A phenylalanine on a helix of Enterococcus shikimate kinase marks this target's binding site, and the side chains of a 70-residue, three-helix minibinder crowd around its ring. All structures and effects on binding described here come from a structure prediction model, so they are presumably sensible estimates, but none has been measured.

Target sequence: MDSIVLIGFMGAGKTTISKELASTIDYHRVDMDDVLVERIGPINRYFEEHGEASFRQHETKLLKEAVEQSSVIATGGGVILQKENQNVLANKMVIYLKADPEVLIERIRNDKQNIRPNAANKNDGEIKKLFFSREKLYEKLAKVTVDTSYKTPQEIVQEILEKVGL

Starting binder: SPLTEEEEAGKKALDDFISDRVVPSLENSGGDSEEPSKLLKEFLQMLKTLPLPKKVKEEHFDRFVMLFRA

This is the structural model for those sequences.
């Protein structure tokens, strides 16, 4: 198996776990959001100037490239929204990193790179609705599900290795 | 400074668009809801025309994009 793809909601730990897992198994690490920013610039600006559909085309192109390497891939939370991406993932080792919705909200609220804290309370209900609506799709696409809520990165990586048979 | 009544109405219109149109569309991401491109175009037009402070417009756009990427 040449690639391992981490999927999950914003705040689930994909960035941290992709780093730890890739280091542990000596794989290249691809953070799709970072690579997209390198390719197309700040993503909010890209949405405004070129639209969501154009963004998703870049996202799909990068996903297709990344899965052809010996890599651990951290995906954006919305990557599963495109049917073409679901098809790309169907034959891959896909790991769903899940967390309790309250843990996700706290991580999102405290992340200065994503959303300003003073707006977070109004967003909490919207985020929970999206989480619950997407949970079944994440579980359907994944070969392995790992809860990140109350575990160290090392514990999570060990569980991944055991479950994928590495 | 507090928003005027007209600005509060504009802010409410943006909030309602997100809660009533955007979130339900994303909850139905299986493909039978409003098209994301249409939602983005409408939201950008609202931002262009509504009498709101730049900061409020930026915060609402960031919230809109965050929901698509969450």
């Amino acid at each position: 198996m040449d690639s391992i793809v981490l999927i999950g909601f914003m705040g689930a730990g994909k960035t941290t776990i992709s780093k730890e897992l890739a280091s542990t198994i000596d794989y290249h690490r691809v953070d799709m959001d970072d690579v997209l920013v390198e390719r197309i610039g700040p993503i909010n600006r890209y949405f405004e100037e070129h639209g969501e559909a154009s963004f998703r085309q870049h996202e799909t192109k990068l996903l297709k490239e990344a899965v052809e390497q010996s890599s651990v891939i951290a995906t954006g939370g919305g990557v599963i929204l495109q049917k073409e991406n679901q098809n790309v993932l169907a034959n891959k080792m896909v790991i769903y990193l899940k967390a309790d919705p309250e843990v996700l909200i706290e991580r999102i609220r405290n992340d200065k790179q994503n959303i300003r804290p003073n707006a977070a309370n109004k967003n909490d209900g919207e985020i929970k609705k999206l989480f619950f609506s997407r949970e079944k799709l994440y579980e359907k696409l994944a070969k392995v599900t790992v809860d990140t809520s109350y575990k160290t990165p090392q514990e999570i990586v060990q569980e991944i290795l055991e479950k994928v048979g590495l | 400074s507090p928003l005027t009544e007209e600005e509060e109405a504009g802010k409410k219109a943006l909030d309602d668009f997100i809660s009533d149109r955007v979130v339900p569309s994303l909850e139905n991401s299986g493909g039978d809801s409003e098209e994301p491109s249409k939602l983005l175009k409408e939201f950008l037009q609202m931002l262009k025309t509504l009498p709101l402070p730049k900061k409020v417009k930026e915060e609402h756009f960031d919230r809109f994009v965050m929901l698509f990427r969450a």

That ring is the target's Phe47, met by the binder's Leu40 from helix 2 and Phe61, Val65, Phe68 and Arg69 from helix 3. Binder helix 1 lies along the target helix running from Lys122 to Ser133. Each candidate is built on the running best, initially the starting binder, and compared with it. Its mutations carry forward only if it takes that place.

The first candidate carries E27T, P36H and V65H, one mutation in each helix. Beforehand, the binder's Glu27 rests on target Ser133, Pro36 on target Glu52, and Val65 on target Asn44 and Phe47. It is expected to be a weaker binder. Thr27 adds the target's Lys129 and Leu130, His36 hydrogen-bonds to Glu52, and His65 keeps valine's partners. However, binder Phe61 leaves Phe47 and binder Asp62 loses its hydrogen bond to Asn44, losses that may outweigh the gains.

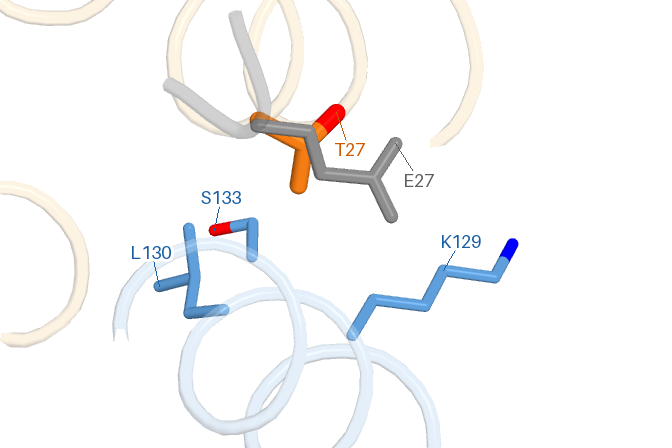
E27T, with the old side chain in gray, the new one in orange, and the target's Lys129, Leu130 and Ser133 in blue. Here and below, any dashes link polar atoms that lie close in one sampled model; the text follows the consensus of the predictions, so the two can differ.

V23Y and D62N change Val23 in helix 1, which lies against the target's Glu126 and Lys129, and Asp62 in helix 3, the partner of target Asn44. By the model, this candidate is far less likely to bind. Tyr23 hydrogen-bonds to the Glu126 backbone but gives up Lys129, and Asn62 still bonds to Asn44. Farther off, binder Phe68 separates from target Phe47 and Glu52. Either the added bulk or the lost charge could be responsible.

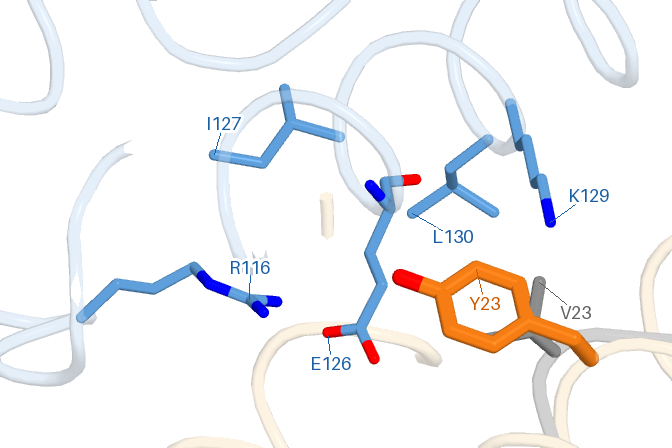
V23Y beside the target's Glu126, Lys129 and Leu130.

K55E reverses a helix 3 charge that sits near the target's similarly charged Arg116, while D62L replaces the aspartate bonded to target Asn44. A much weaker binder is expected. Glu55 finds no lasting partner, and Leu62 leans on Arg116 instead of Asn44. Leucine's side chain cannot hydrogen-bond, and binder Phe61 also slips off target Phe47, so any relief of repulsion seems insufficient.

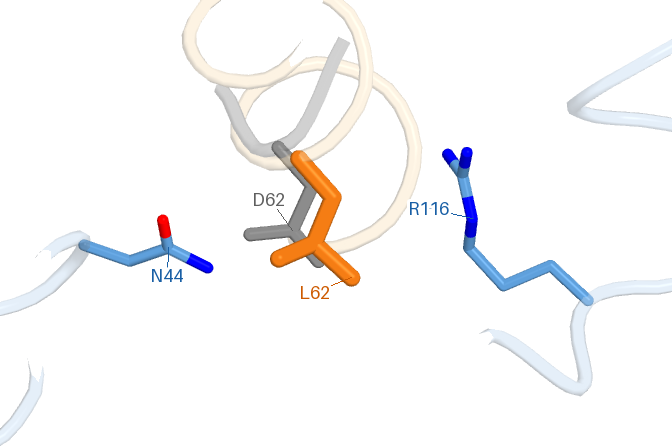
D62L with the target's Asn44 and Arg116.

Next come P36G, K55Y and A70Y. Pro36 touches target Glu52, Lys55 is near target Arg116, and the terminal Ala70 nestles against the target's Phe9 and Met10, bonding backbone to backbone with the latter. Binding becomes much less likely, by the model. Tyr70 reaches further, to target Ile108, Ile127 and Arg134, but forfeits the Met10 hydrogen bond. Gly36 only grazes Glu52, Tyr55 holds nothing, and binder Leu40 and Phe61 both leave target Phe47. A large terminal ring may gain its contacts by displacing others, though the flexible glycine could also contribute.

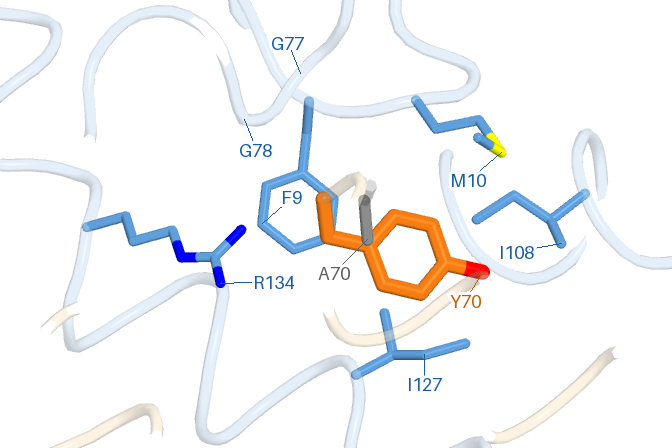
A70Y among the target's Phe9, Met10, Ile108, Ile127 and Arg134.

E27V, G30P and P36M lie in and around the loop joining helices 1 and 2. Glu27 contacts target Ser133, Gly30 has no regular partner, and Pro36 contacts target Glu52. This candidate is expected to be a stronger binder and becomes the running best, with all three mutations. Val27 keeps Ser133 and adds target Lys129, while Pro30 brushes target Leu81 and Met36 brushes Glu52. Valine may suit the hydrocarbon stretch of lysine, and proline may stiffen the loop, but their effects cannot be separated.

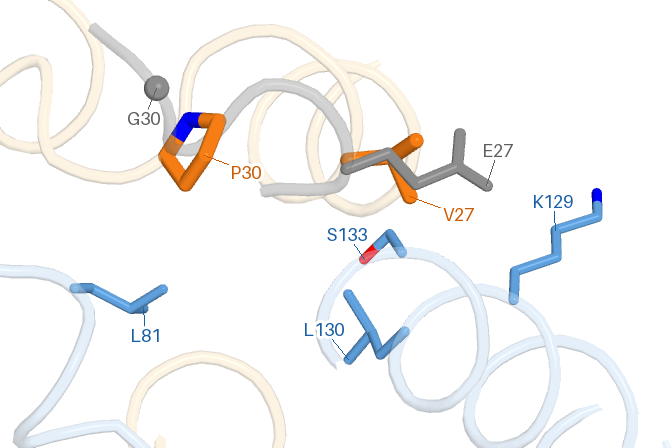
E27V and G30P with the target's Leu81, Lys129, Leu130 and Ser133.

I18R, K55Y and R69S follow. Ile18 in helix 1 skims target Glu126, and Lys55 now has no stable contact. Arg69 forms a salt bridge with target Asp33, lies against target Ile43 and Phe47, and bonds through its backbone to target Gly77 and Gly78. The model makes this candidate far less likely to bind. Arg18 gains a salt bridge to Glu126, but binder Arg63 loses its own, and Ser69 manages only glancing contacts. The loss of Arg69 is the likeliest cause, since serine has neither its reach nor its charge.

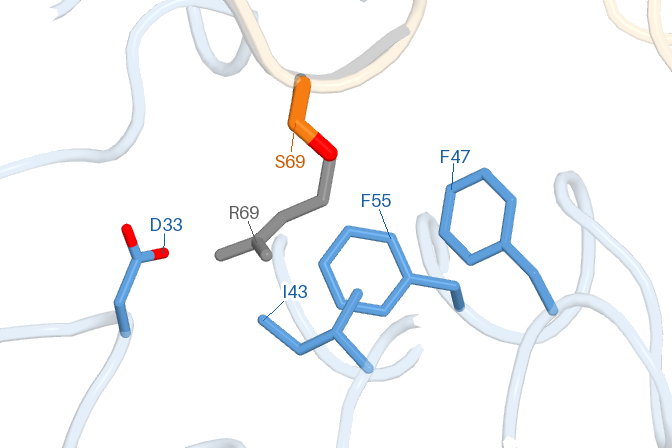
R69S with the target's Asp33, Ile43, Phe47 and Phe55.

E8K, I18L and K55E alter the periphery: neither Glu8 in helix 1 nor Lys55 holds the target steadily, and Ile18 just reaches target Glu126. The expectation is a weaker binder. None of the new side chains settles on the target. Binder Leu44 leaves target Glu48 and binder Glu59 meets target Ala119, but these shifts do not clearly explain the result.

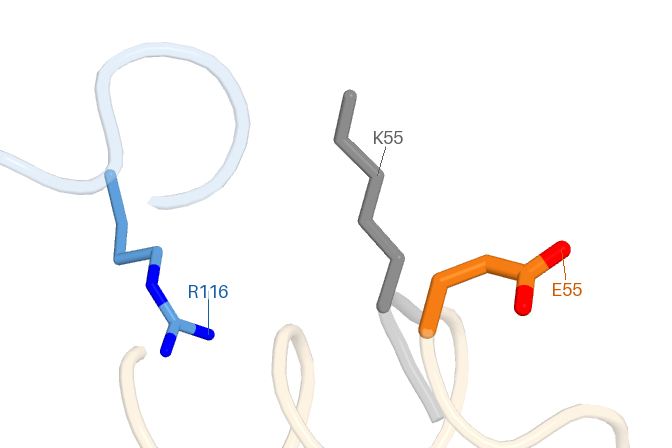
K55E near the target's Arg116.

S19N changes a helix 1 serine in light contact with target Glu126, and D62I replaces the aspartate bonded to target Asn44. The pair leaves the design less likely to bind, by the model. Asn19 behaves much like serine, whereas Ile62 trades the hydrogen bond for contact with target Ile115. As with leucine, nonpolar packing appears a poor substitute for aspartate here.

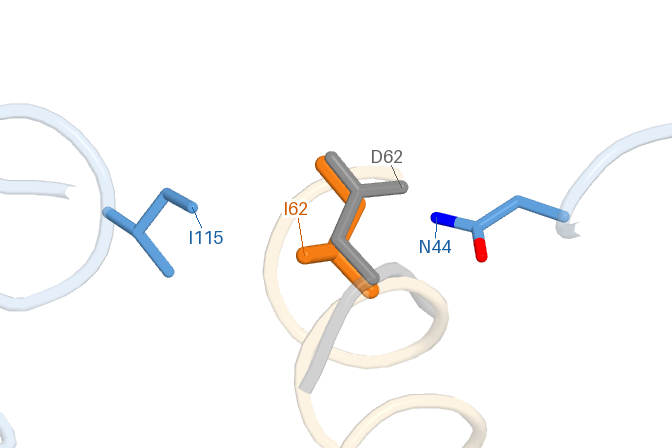
D62I with the target's Asn44 and Ile115.

V65H, L67H and R69Y all fall at the end of helix 3. Val65 sits on target Asn44 and Phe47, Leu67 on target Leu130, and Arg69 links target Asp33, Phe47 and the glycine loop. This is expected to be a far weaker binder. The model cannot place it reliably, so no new contacts can be read. Putting polar rings at two hydrophobic positions while removing a salt bridge plausibly disrupts the heart of the interface.

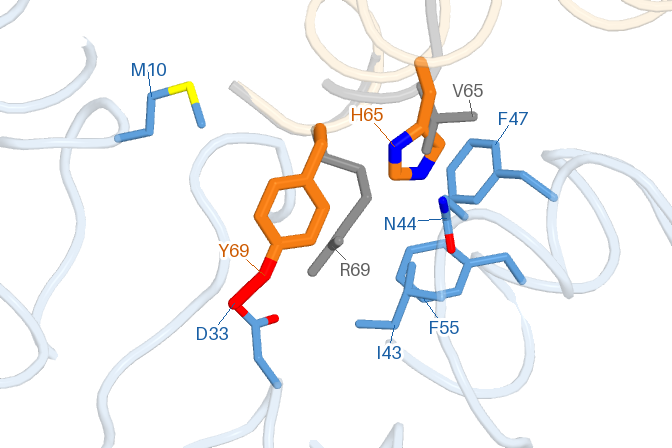
R69Y and V65H with the target's Asp33, Ile43, Asn44 and Phe47.

L40I is a single mutation in helix 2, where Leu40 lies against target Gly51. By the model, the candidate is much less likely to bind. Ile40 contacts target Glu52 instead, with no changes elsewhere. The two side chains are equal in size, but isoleucine branches closer to the backbone. Shape therefore seems to matter: leucine may fit the shallow surface over a glycine in a way its isomer cannot.

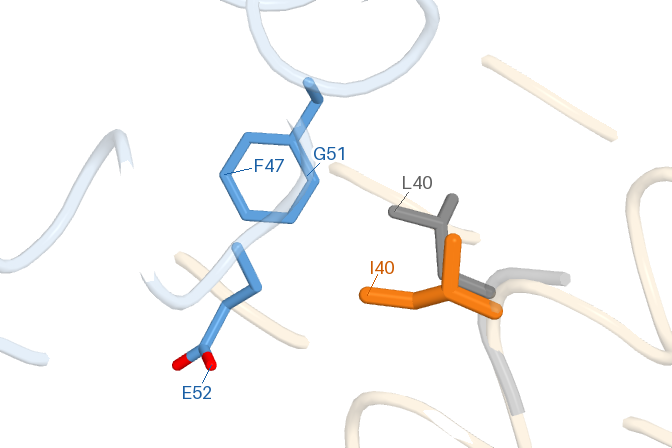
L40I beside the target's Phe47, Gly51 and Glu52.

L26Q, P30K and L40A replace a helix 1 leucine resting on target Leu130, the loop proline grazing target Leu81, and the leucine over target Gly51. A far weaker binder is expected, and no dependable bound arrangement emerges. Stripping hydrophobic surface from two helices at once is a reasonable explanation, although each mutation's share is unknown.

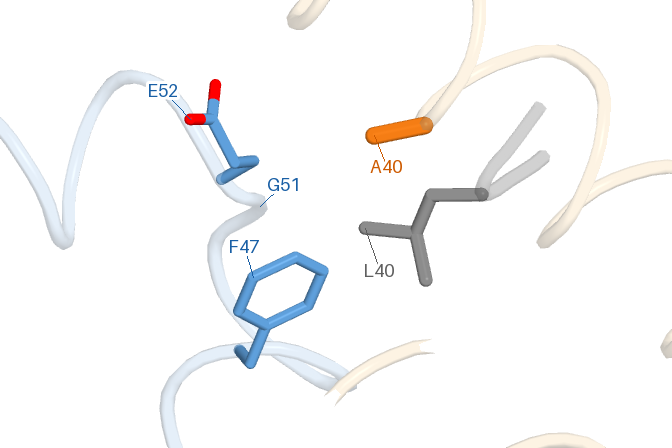
L40A with the target's Phe47, Gly51 and Glu52.

S37D acts alone on a helix 2 serine that scarcely reaches target Ala53. The candidate is more likely to bind, by the model, and becomes the running best. Asp37 lies against target Gly51 and Glu52 and hydrogen-bonds to the backbone of Glu52 and Ala53. Backbone NH groups at the start of a helix are good partners for a carboxylate, which probably explains the gain. Nearby, binder Gly31 and Ser33 gain hydrogen bonds to target Gln82 and Glu52 respectively, though binder Arg69 loses its bond to target Gly78.

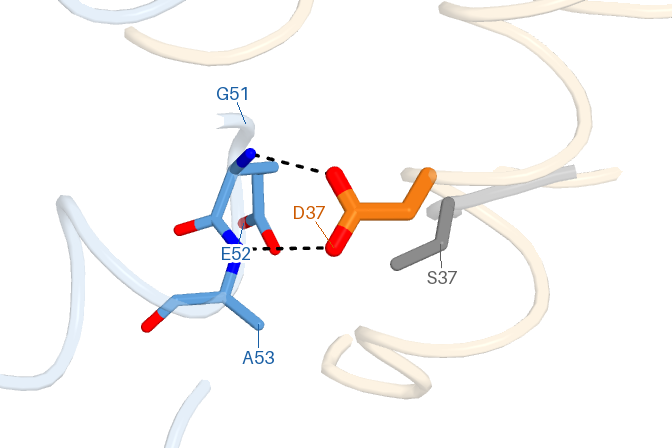
S37D with the target's Gly51, Glu52 and Ala53.

V27L and L40T change the valine on target Lys129 and Ser133 and the leucine on target Gly51. Together they are expected to give a much weaker binder. Leu27 exchanges Ser133 for target Leu130, Thr40 merely brushes target Phe47, and binder Ser19 and Val23 each lose a contact along helix 1. Threonine branches early, like isoleucine, so poor fit at position 40 is a likely contributor.

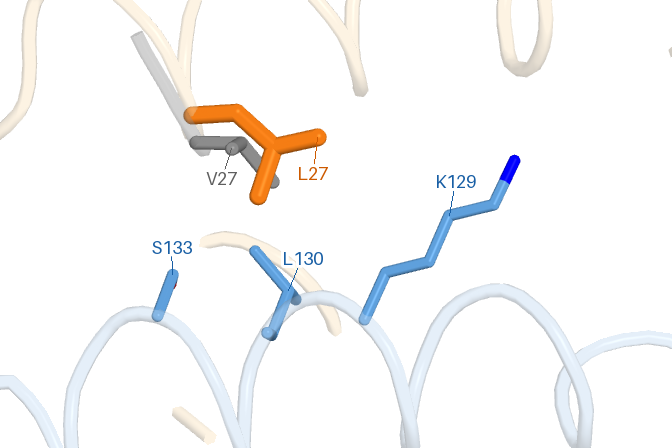
V27L against the target's Lys129, Leu130 and Ser133.

I18L and F68M pair an edge position with a central one. Ile18 skims target Glu126, while Phe68 presses on target Phe47 and Glu52 and has a backbone hydrogen bond with target Arg56. The model finds binding about as likely as before, and the running best stands. Leu18 has no lasting contact, but Met68 keeps all of phenylalanine's partners. Position 68 apparently accepts a sizeable hydrophobic side chain without a ring.

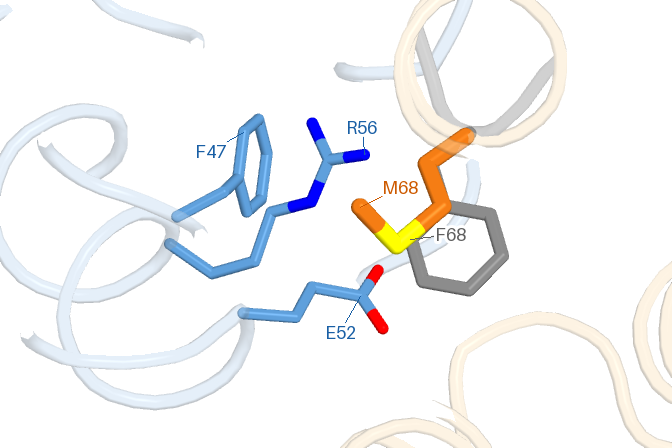
F68M with the target's Phe47, Glu52 and Arg56.

K11N, I18S and L40Q introduce neutral polar side chains. Lys11 in helix 1 sits near the like charge of target Lys122, Ile18 grazes target Glu126, and Leu40 covers target Gly51. This candidate is far less likely to bind, by the model, and it docks differently. Asn11 lightly touches target Arg116, Ser18 has no partner, and Gln40 only skirts target Phe47 and Glu48. That again fits a need for Leu40, without isolating it.

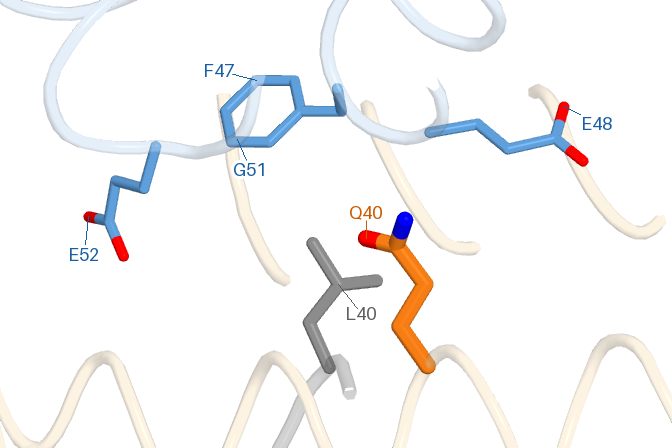
L40Q near the target's Phe47, Glu48, Gly51 and Glu52.

D37R reverses the charge of the aspartate bonded to the backbone of target Glu52 and Ala53, and M66I replaces a helix 3 methionine lying on target Met10. The result is expected to be a much weaker binder. Ile66 still meets Met10, but Arg37 holds nothing, and the hydrogen bonds from binder Ser19, Gly31 and Ser33 disappear. Arginine's side chain cannot accept bonds from backbone NH groups, making it the likelier cause.

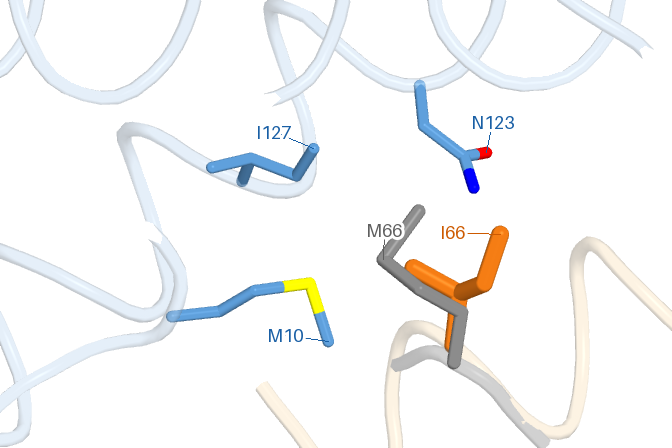
M66I among the target's Met10, Asn123 and Ile127.

E59P puts proline into helix 3, where Glu59 leans on target Arg116. The candidate is expected to be neither a stronger nor a weaker binder to any clear degree, and it is not carried forward. Pro59 makes no persistent contact, suggesting that the glutamate contributes little.

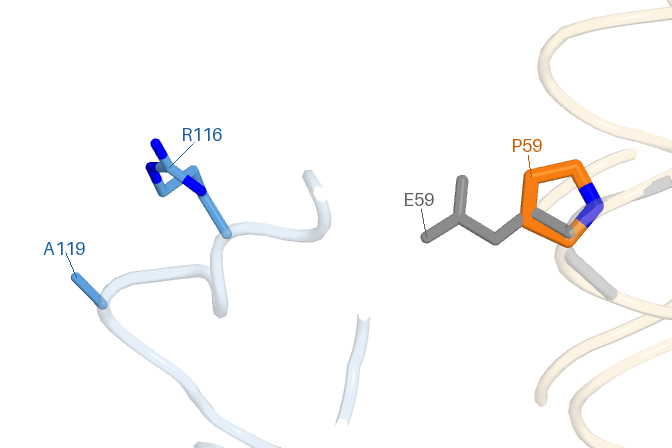
E59P near the target's Arg116 and Ala119.

R63Y and F64L change neighbours in helix 3. Arg63 touches and hydrogen-bonds to target Asn123 and forms a salt bridge with target Glu126, while Phe64 has no regular target contact. A stronger binder is expected, and both mutations enter the running best. Tyr63 lies against target Pro117 and Asn123, hydrogen-bonding to Glu126 and to both the backbone and side chain of Asn123. Binder Leu40 also regains target Phe47. Tyrosine's ring and hydroxyl seem well matched to this mixed surface, but Leu64, though it stays off the target, may help through the binder's own packing.

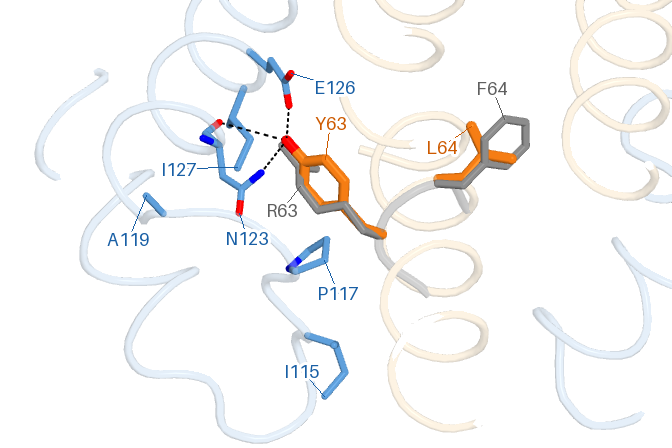
R63Y and F64L with the target's Pro117, Asn123, Glu126 and Ile127.

This last candidate is the best overall. It carries E27V, G30P, P36M, S37D, R63Y and F64L, has a confidently modelled interface, and is expected to be a far stronger binder than the start.

Final binder: SPLTEEEEAGKKALDDFISDRVVPSLVNSPGDSEEMDKLLKEFLQMLKTLPLPKKVKEEHFDYLVMLFRA

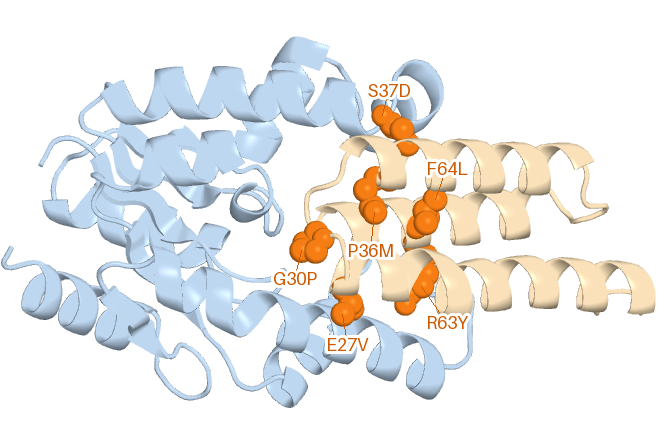
The final complex, with the target in pale blue, the binder in pale orange, and side chains that differ from the start as orange spheres.

The predictions favor a binder that surrounds target Phe47 with hydrophobic side chains: Leu40, Phe61, Val65, and phenylalanine or methionine at 68. Leucine at 40 appears especially important, since even its isomer is poorly tolerated. Further nonpolar contacts place binder Met66 and a small Ala70 on target Met10, binder Leu26 and Leu67 on target Leu130, and compact valines at 23 and 27 along target Lys129.

Around that core, the predictions favor precisely placed polar groups. The clearest case is binder Asp37 against the backbone of target Glu52 and Ala53. Combined mutations also support binder Arg69 for target Asp33, binder Asp62 for target Asn44, and binder Tyr63, tested together with Leu64, for target Pro117, Asn123 and Glu126. Binder position 59 seems more permissive.

The predictions disfavor candidates that replace Leu40, Asp62 or Arg69, put a positive charge at 37, make the leucines at 26 or 67 polar, or add bulky rings at 23 or 70, although most of these changes are seen only in combination. An added contact appears most useful when it leaves the packing around target Phe47 intact.